Biochemist: The target is a carboxymuconolactone decarboxylase family protein from Mycobacterium sp.

Target sequence: MAKIAFPNRGDVPADLAVILDQMPAMAPVEMLAHSPVLARQFLRLARAQFTTLDLTARNREILILSVAAHVHCEYEYEQHIPISQDAGVDATLREAIWTGKLASEELSSQEHGLIEFVRDVLLSHSVSEPTMAAIRSHFSAREIVEILQLIGVYWGFGRLCTVLDIEIETPDGFTSVSAVSNLSDS

Starting minibinder: GKRKERRARRIRRKAIRKLDKIVKKFERKIEKAKSKEELEKLFKKSEKKMKKVLKNYEKAMKKLGAKPNLTVLWILIPNFQLIYNDHLKENFKD

Predicted complex (target, then binder):
């Protein structure tokens, strides 16, 4: 049970309420609707992350799973099982990231570098020069900035879930075309 | 198995690219809309195209026997509505 009440739909601005009704119910987004401005910005940022980055979808998902493991956010991890599968991250790698048992995995130097960078960023206020050198050898300046911004976004999302005890309700309960039909009812 | 999963991934990626293209085109076209009526016409035209993409996607996934994973698709649909709402509010204050 979440530590603060979810907003009543009637207290959410009507234009945002229509948007929330058009998507599958996602408890952290429902909670974000206490702050309509931040909920809207989160939705805009989510689009940018999935459609416009130079960072590959595979590396994005490795990053998100690594953050979820660090903050121990089951919601974030479970939500990204099907998304990471689509991005080419198999169950073996996902589970290795979740448990931290990466020594038995055959990781590329890029994947190893990314996972270590995410971990170091989350554990420390600075990153060692060897870790920086490794990340620069694999990623452009734009990708490194994207990585750092994504770490912050998914840390914030994960902490929202863990601090407020937001529970998983339907991690793969996405609906069909009916969500699109609601666009014409607004 | 693994072949079905790989094919499902390809179908989903294609649907996402099509939807993203529709949203981006809508986003560019509304910058030139001169009235609330023109904006609404553009919205309905793009909405129709998106519905067709989603219908074809759902049909293809059903035929394959794969779950329609809509996580990324749901991000694009709310954003399509946000773009319309923001533009309406910013440019046609009523």
């Amino acid at each position: 049970m979440a530590k603060i009440a979810f907003p009543n739909r009637g207290d959410v601005p009507a234009d945002l309420a229509v948007i929330l009704d058009q998507m599958p119910a996602m408890a952290p987004v429902e909670m974000l609707a206490h702050s309509p401005v931040l909920a809207r910005q989160f939705l805009r940022l989510a689009r940018a992350q999935f459609t416009t980055l130079d960072l590959t979808a595979r590396n994005r998902e490795i990053l998100i799973l690594s953050v979820a493991a660090h903050v121990h956010c089951e919601y974030e991890y479970e939500q990204h099982i099907p998304i990471s599968q689509d991005a080419g991250v198999d169950a073996t790698l996902r589970e290795a990231i979740w448990t931290g048992k990466l020594a038995s995995e055959e990781l590329s130097s890029q994947e190893h570098g990314l996972i270590e960078f995410v971990r170091d960023v989350l554990l420390s206020h600075s990153v060692s020069e060897p870790t920086m050198a490794a990340i620069r050898s694999h990623f452009s300046a734009r990708e490194i900035v994207e990585i750092l911004q994504l770490i912050g976004v998914y840390w914030g999302f994960g902490r929202l879930c863990t601090v407020l005890d937001i529970e998983i309700e339907t991690p793969d309960g996405f609906t069909s075309v009916s969500a699109v039909s609601n666009l014409s009812d607004s | 198995g693994k072949r079905k999963e790989r094919r499902a991934r390809r179908i989903r990626r294609k649907a996402i690219r099509k939807l993203d293209k529709i949203v981006k085109k809508f986003e560019r076209k509304i910058e030139k809309a001169k009235s609330k009526e023109e904006l609404e016409k553009l919205f309905k035209k793009s909405e129709k195209k998106m519905k067709k993409v989603l219908k074809n996607y759902e049909k293809a996934m059903k035929k394959l026997g794969a779950k329609p994973n809509l996580t990324v698709l749901w991000i694009l649909i709310p954003n399509f509505q946000l773009i319309y709402n923001d533009h309406l509010k910013e440019n046609f204050k009523d």

Structural biologist: Every structure and outcome here is computed, and none is measured.

Biochemist: Can I order R9Q with N79V without worrying about losing binding?

Structural biologist: No, predicted binding drops sharply. In the binder's third helix, N79 hydrogen bonds to the backbone of target L43, which valine's side chain cannot do. Q9, in the first helix, stays against target D86 and gains a backbone bond to target Q85. Losing the asparagine's bond may be the cost, though neither substitution is isolated.

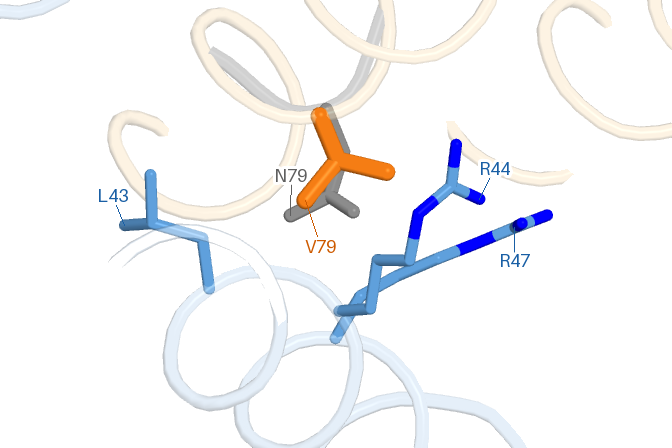
N79V beside target L43, R44 and R47, with the old side chain gray, the new one orange and target residues blue. Here and below, any dashes link polar atoms that lie close in one sampled model; some don't hold up in repeat predictions, and the text doesn't count them.

Biochemist: Is binding preserved, improved or reduced following K67M and P78Y?

Structural biologist: Greatly reduced, in the prediction. Methionine removes the salt bridge from the binder's loop residue K67 to target D172. Y78 meets the same target residues as proline, I19, M23 and L43, so its ring may add bulk without reaching anything new.

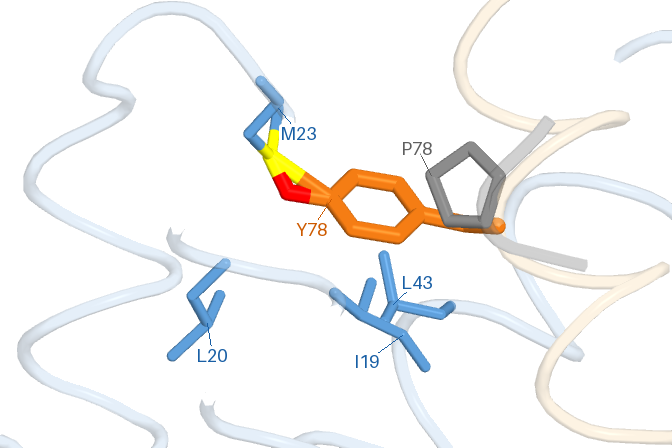
P78Y with target I19, L20, M23 and L43.

Biochemist: Do E47L and F80L improve complementarity at the interface?

Structural biologist: Yes, predicted binding improves, and this mutant becomes the parent sequence. E47, in the second helix, and F80 both touched target L183, and E47 also bonded to the backbone of target S184. Neither leucine makes steady contact, while binder W74 gains L183 and Q81 gains target V18. The interface may settle differently, but the contacts don't clearly explain the gain.

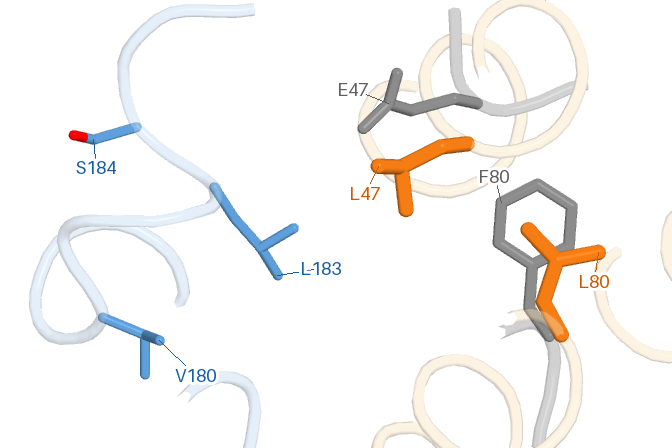
E47L and F80L near target V180, L183 and S184.

Biochemist: Is T71H with L82F something I'd regret ordering?

Structural biologist: Probably; predicted binding gets much worse. H71 keeps threonine's contact with target I83. F82 adds target L43 and R44 to leucine's I19 and R40, yet the binder's first helix loses contacts. Either ring might be too bulky to let the binder seat properly.

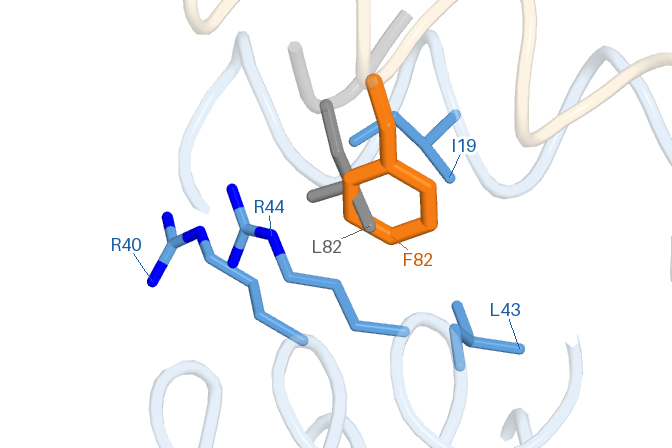
L82F among target I19, R40, L43 and R44.

Biochemist: Were the binder to carry R12A and L76I, how would it fare?

Structural biologist: Likely on par with the parent sequence, which stays. A12 still touches target D86 but gives up arginine's salt bridge, and I76 keeps target T51 while losing R47. Neither lost interaction seems essential.

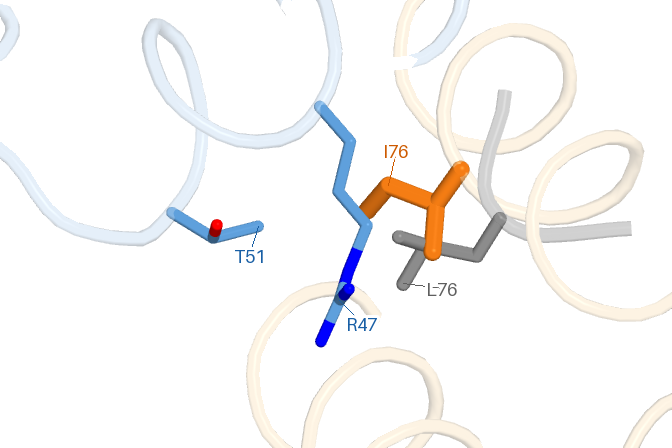
L76I beside target R47 and T51.

Biochemist: Tell me whether N79S with D86E leaves binding better or worse.

Structural biologist: Worse, by prediction. Binder E86 preserves the salt bridge to target R44. S79 still lies against target R47 but is apparently too short to reach the L43 backbone. Both mutants lacking that hydrogen bond fare poorly, which points toward asparagine without proving it.

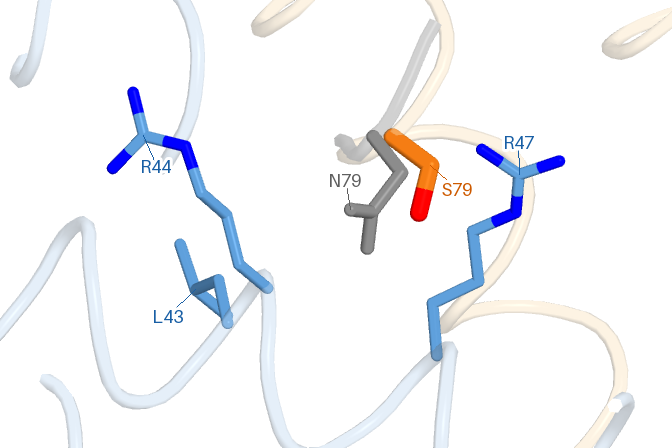
N79S with target L43, R44 and R47.

Biochemist: Can I order K24Q and Q81T without risking binding?

Structural biologist: Yes, predicted binding holds steady. Binder position 24 only grazes the target with either residue. The shorter T81 loses target V18 but keeps I19 and the hydrogen bond to Q22, which may be enough.

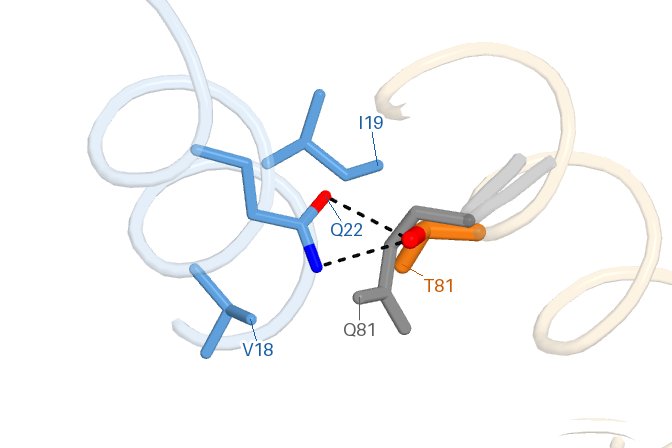
Q81T beside target V18, I19 and Q22.

Biochemist: Is binding preserved, improved or reduced with L70Q and I83Y?

Structural biologist: Predicted binding is greatly reduced. Binder L70 lies along the target stretch from F174 to V177, making a backbone-to-backbone hydrogen bond with F174. Polar Q70 abandons all that and bonds to target D86. Y83 reaches target R44 and bonds to R47, which isoleucine scarcely met, but this apparently cannot compensate.

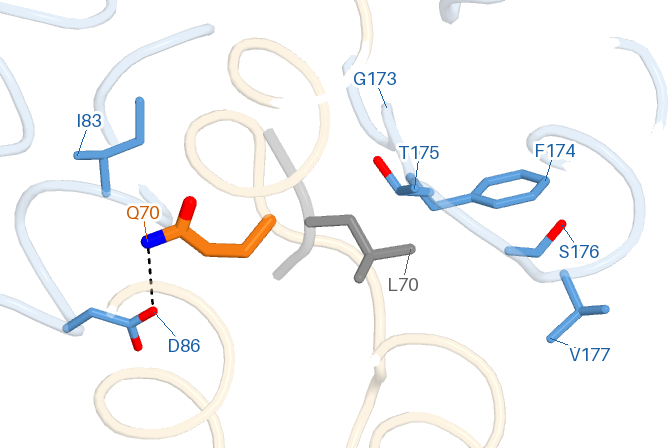
L70Q with target I83, D86 and G173 through V177.

Biochemist: Do K55L and I77V improve the fit?

Structural biologist: No, predicted binding is essentially unchanged. L55 touches target V177 as lysine did, so the charge seems dispensable. The smaller V77 only brushes target Q22, where isoleucine rested, suggesting that contact contributes little.

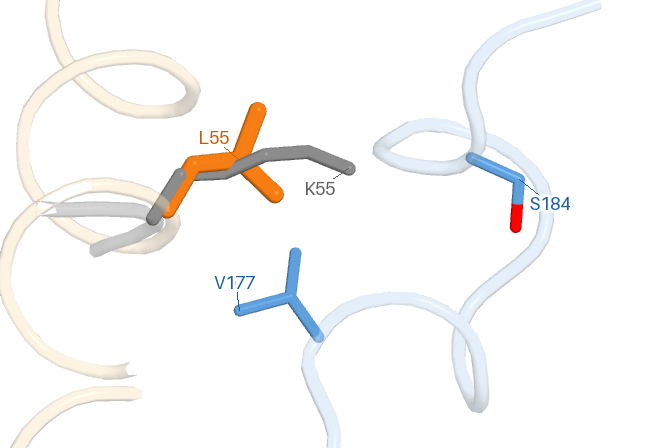
K55L near target V177 and S184.

Biochemist: Would I regret ordering W74S with P78A?

Structural biologist: Not really; predicted binding is about the same. W74 spanned target M23, P24, V180 and L183 and bonded to the Q22 backbone, whereas serine keeps only P24. A78 retains target M23 but loses I19. The binder's second helix gains contacts, perhaps compensating, but such tolerance is hard to explain.

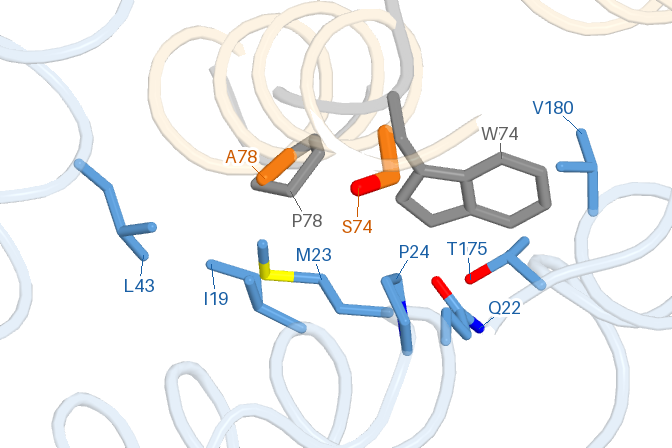
W74S and P78A with target I19, Q22, M23, P24, L43, T175 and V180.

Biochemist: How would a binder carrying E58W and L70Y fare against the parent sequence?

Structural biologist: Likely worse. In the second helix, E58 hydrogen bonds to target S176 and the V177 backbone, while tryptophan finds no steady partner. Y70 shifts toward target V177 and V180, losing the F174 backbone bond. Both changes plausibly loosen the hold on this stretch.

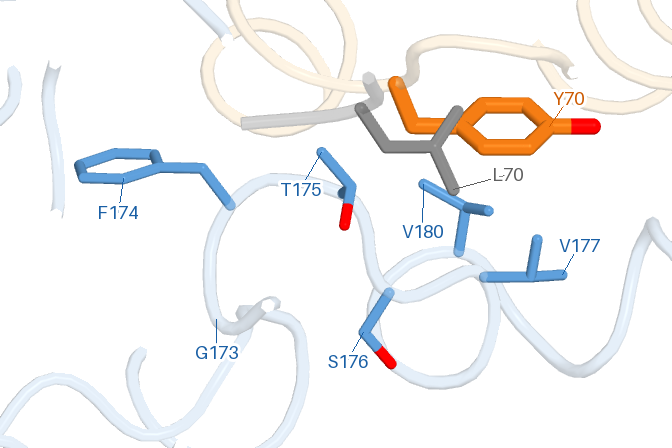
L70Y beside target G173 through V177, and V180.

Biochemist: Does E58M with L76N leave binding better or worse?

Structural biologist: Worse, as modelled. M58 touches target V180 but cannot reproduce glutamate's hydrogen bonds. N76 trades leucine's nonpolar contact with target R47 and T51 for a hydrogen bond to R47. Either could hurt, especially as E58's bond to S176 also disappears in some tolerated mutants.

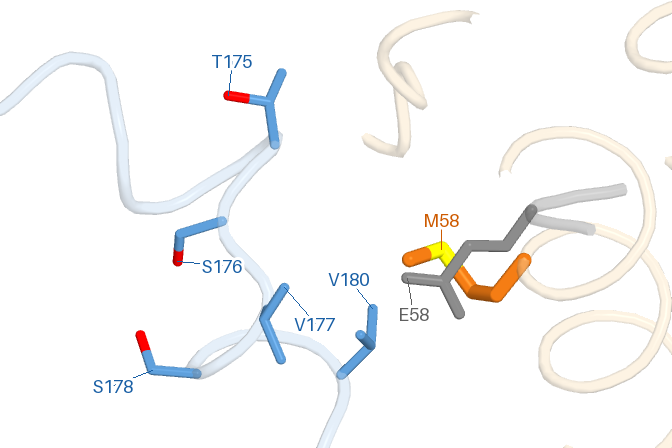
E58M near target T175 through S178, and V180.

Biochemist: Can I safely order K51F with P78W?

Structural biologist: No, binding likely drops. F51 keeps target L183 and exchanges S186 for V180. W78 adds target M26 and L43 to proline's I19 and M23, but binder L70 loses its backbone bond to F174. With alanine tolerated and both aromatic mutants faring poorly, I infer that position 78 has limited room.

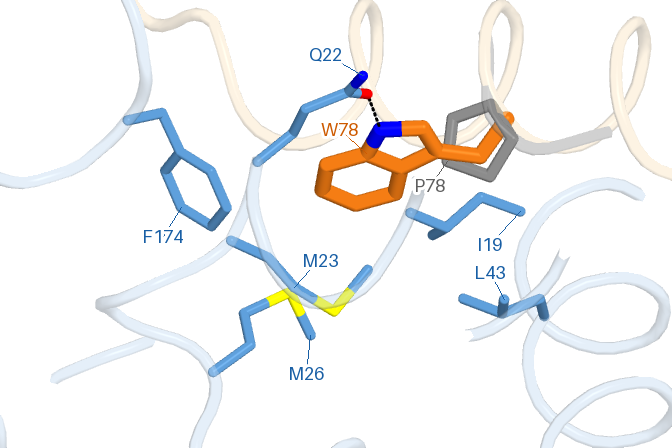
P78W among target I19, Q22, M23, M26, L43 and F174.

Biochemist: Is binding preserved, improved or reduced following L70F and L82I?

Structural biologist: Preserved, in the prediction, so the parent sequence stays. F70 keeps leucine's contacts from target F174 to V177, including the backbone bond. Unlike glutamine or tyrosine, it has no polar group to satisfy, which may be why. I82 stays aliphatic and adds target L43 and R44 without evident benefit.

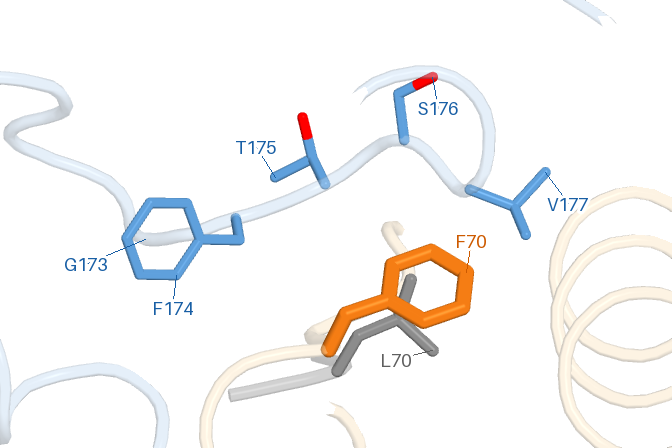
L70F along target G173 through V177.

Biochemist: Do K51D and Q81K improve complementarity?

Structural biologist: No, predicted binding worsens. The short, charged D51 loses lysine's contacts with target L183 and S186. K81 keeps the hydrogen bond to target Q22 but loses V18 and puts a charge near nonpolar I19, which may be unfavorable. Binder L70's backbone bond to F174 also disappears.

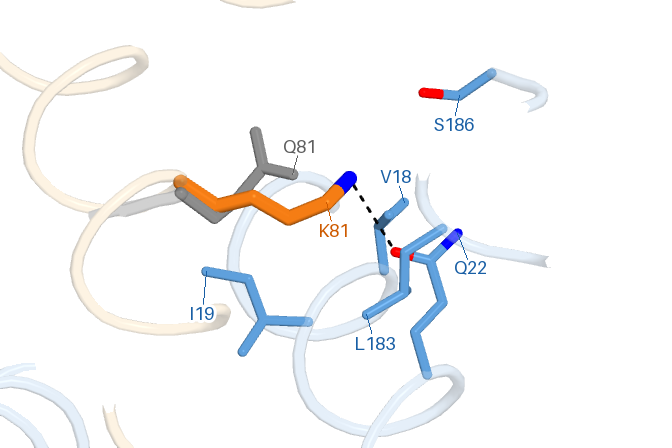
Q81K with target V18, I19, Q22, L183 and S186.

Biochemist: Is L70F with Q81M something I'd regret ordering?

Structural biologist: No, it improves predicted binding and becomes the parent sequence. F70 again preserves leucine's contacts. M81 gives up the hydrogen bond to target Q22 but still lies against V18, I19 and Q22, a largely nonpolar patch that should suit methionine. Since L70F was neutral alongside L82I, Q81M may contribute more, though it is never tested alone.

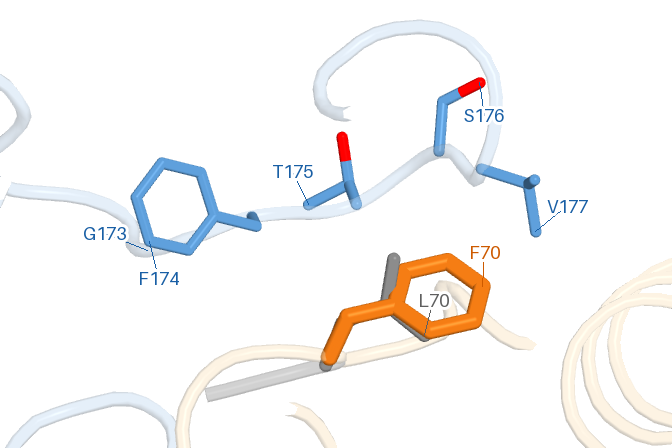
L70F beside target G173 through V177.

Biochemist: Were the binder to carry F70H and L82R, how would it fare?

Structural biologist: Likely far worse than the parent sequence. The more polar H70 keeps only target S176 and loses the F174 backbone bond. R82 loses leucine's contacts with target I19 and L43 and brings positive charge near target R44 and R47, where repulsion is expected.

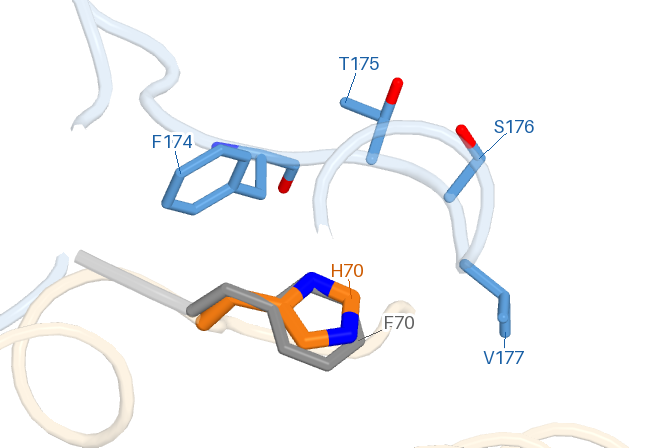
F70H with target F174, T175, S176 and V177.

Biochemist: Which design comes out best overall?

Structural biologist: The one carrying E47L, L70F, F80L and Q81M. It is predicted to bind far better than the start, with a confidently modelled interface.

Final sequence: GKRKERRARRIRRKAIRKLDKIVKKFERKIEKAKSKEELEKLFKKSLKKMKKVLKNYEKAMKKLGAKPNFTVLWILIPNLMLIYNDHLKENFKD

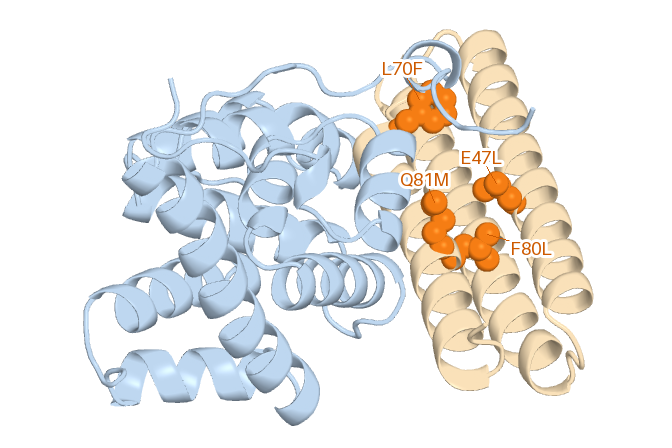
The final complex, with the target pale blue, the binder pale orange and side chains that differ from the start as orange spheres.

Biochemist: So what does this target want from a binder?

Structural biologist: The predictions favor an interface carried mainly by the third helix, though paired substitutions make each assignment tentative. They favor leucine or phenylalanine at binder position 70, with its backbone bonded to target F174, and a small residue at 78 against target M23. Asparagine at 79 bonds to the target's L43 backbone, methionine at 81 covers V18 and I19, and leucine or isoleucine at 82 sits between I19 and R40.

Around that core, they favor keeping binder E58 for its hydrogen bonds, an aliphatic residue at 76 and an acidic one at 86 facing target R44. They disfavor polar groups at 70, large rings at 78, replacing N79, and positive charge at 81 or 82. Extra contacts from a bigger side chain do not by themselves improve predicted binding.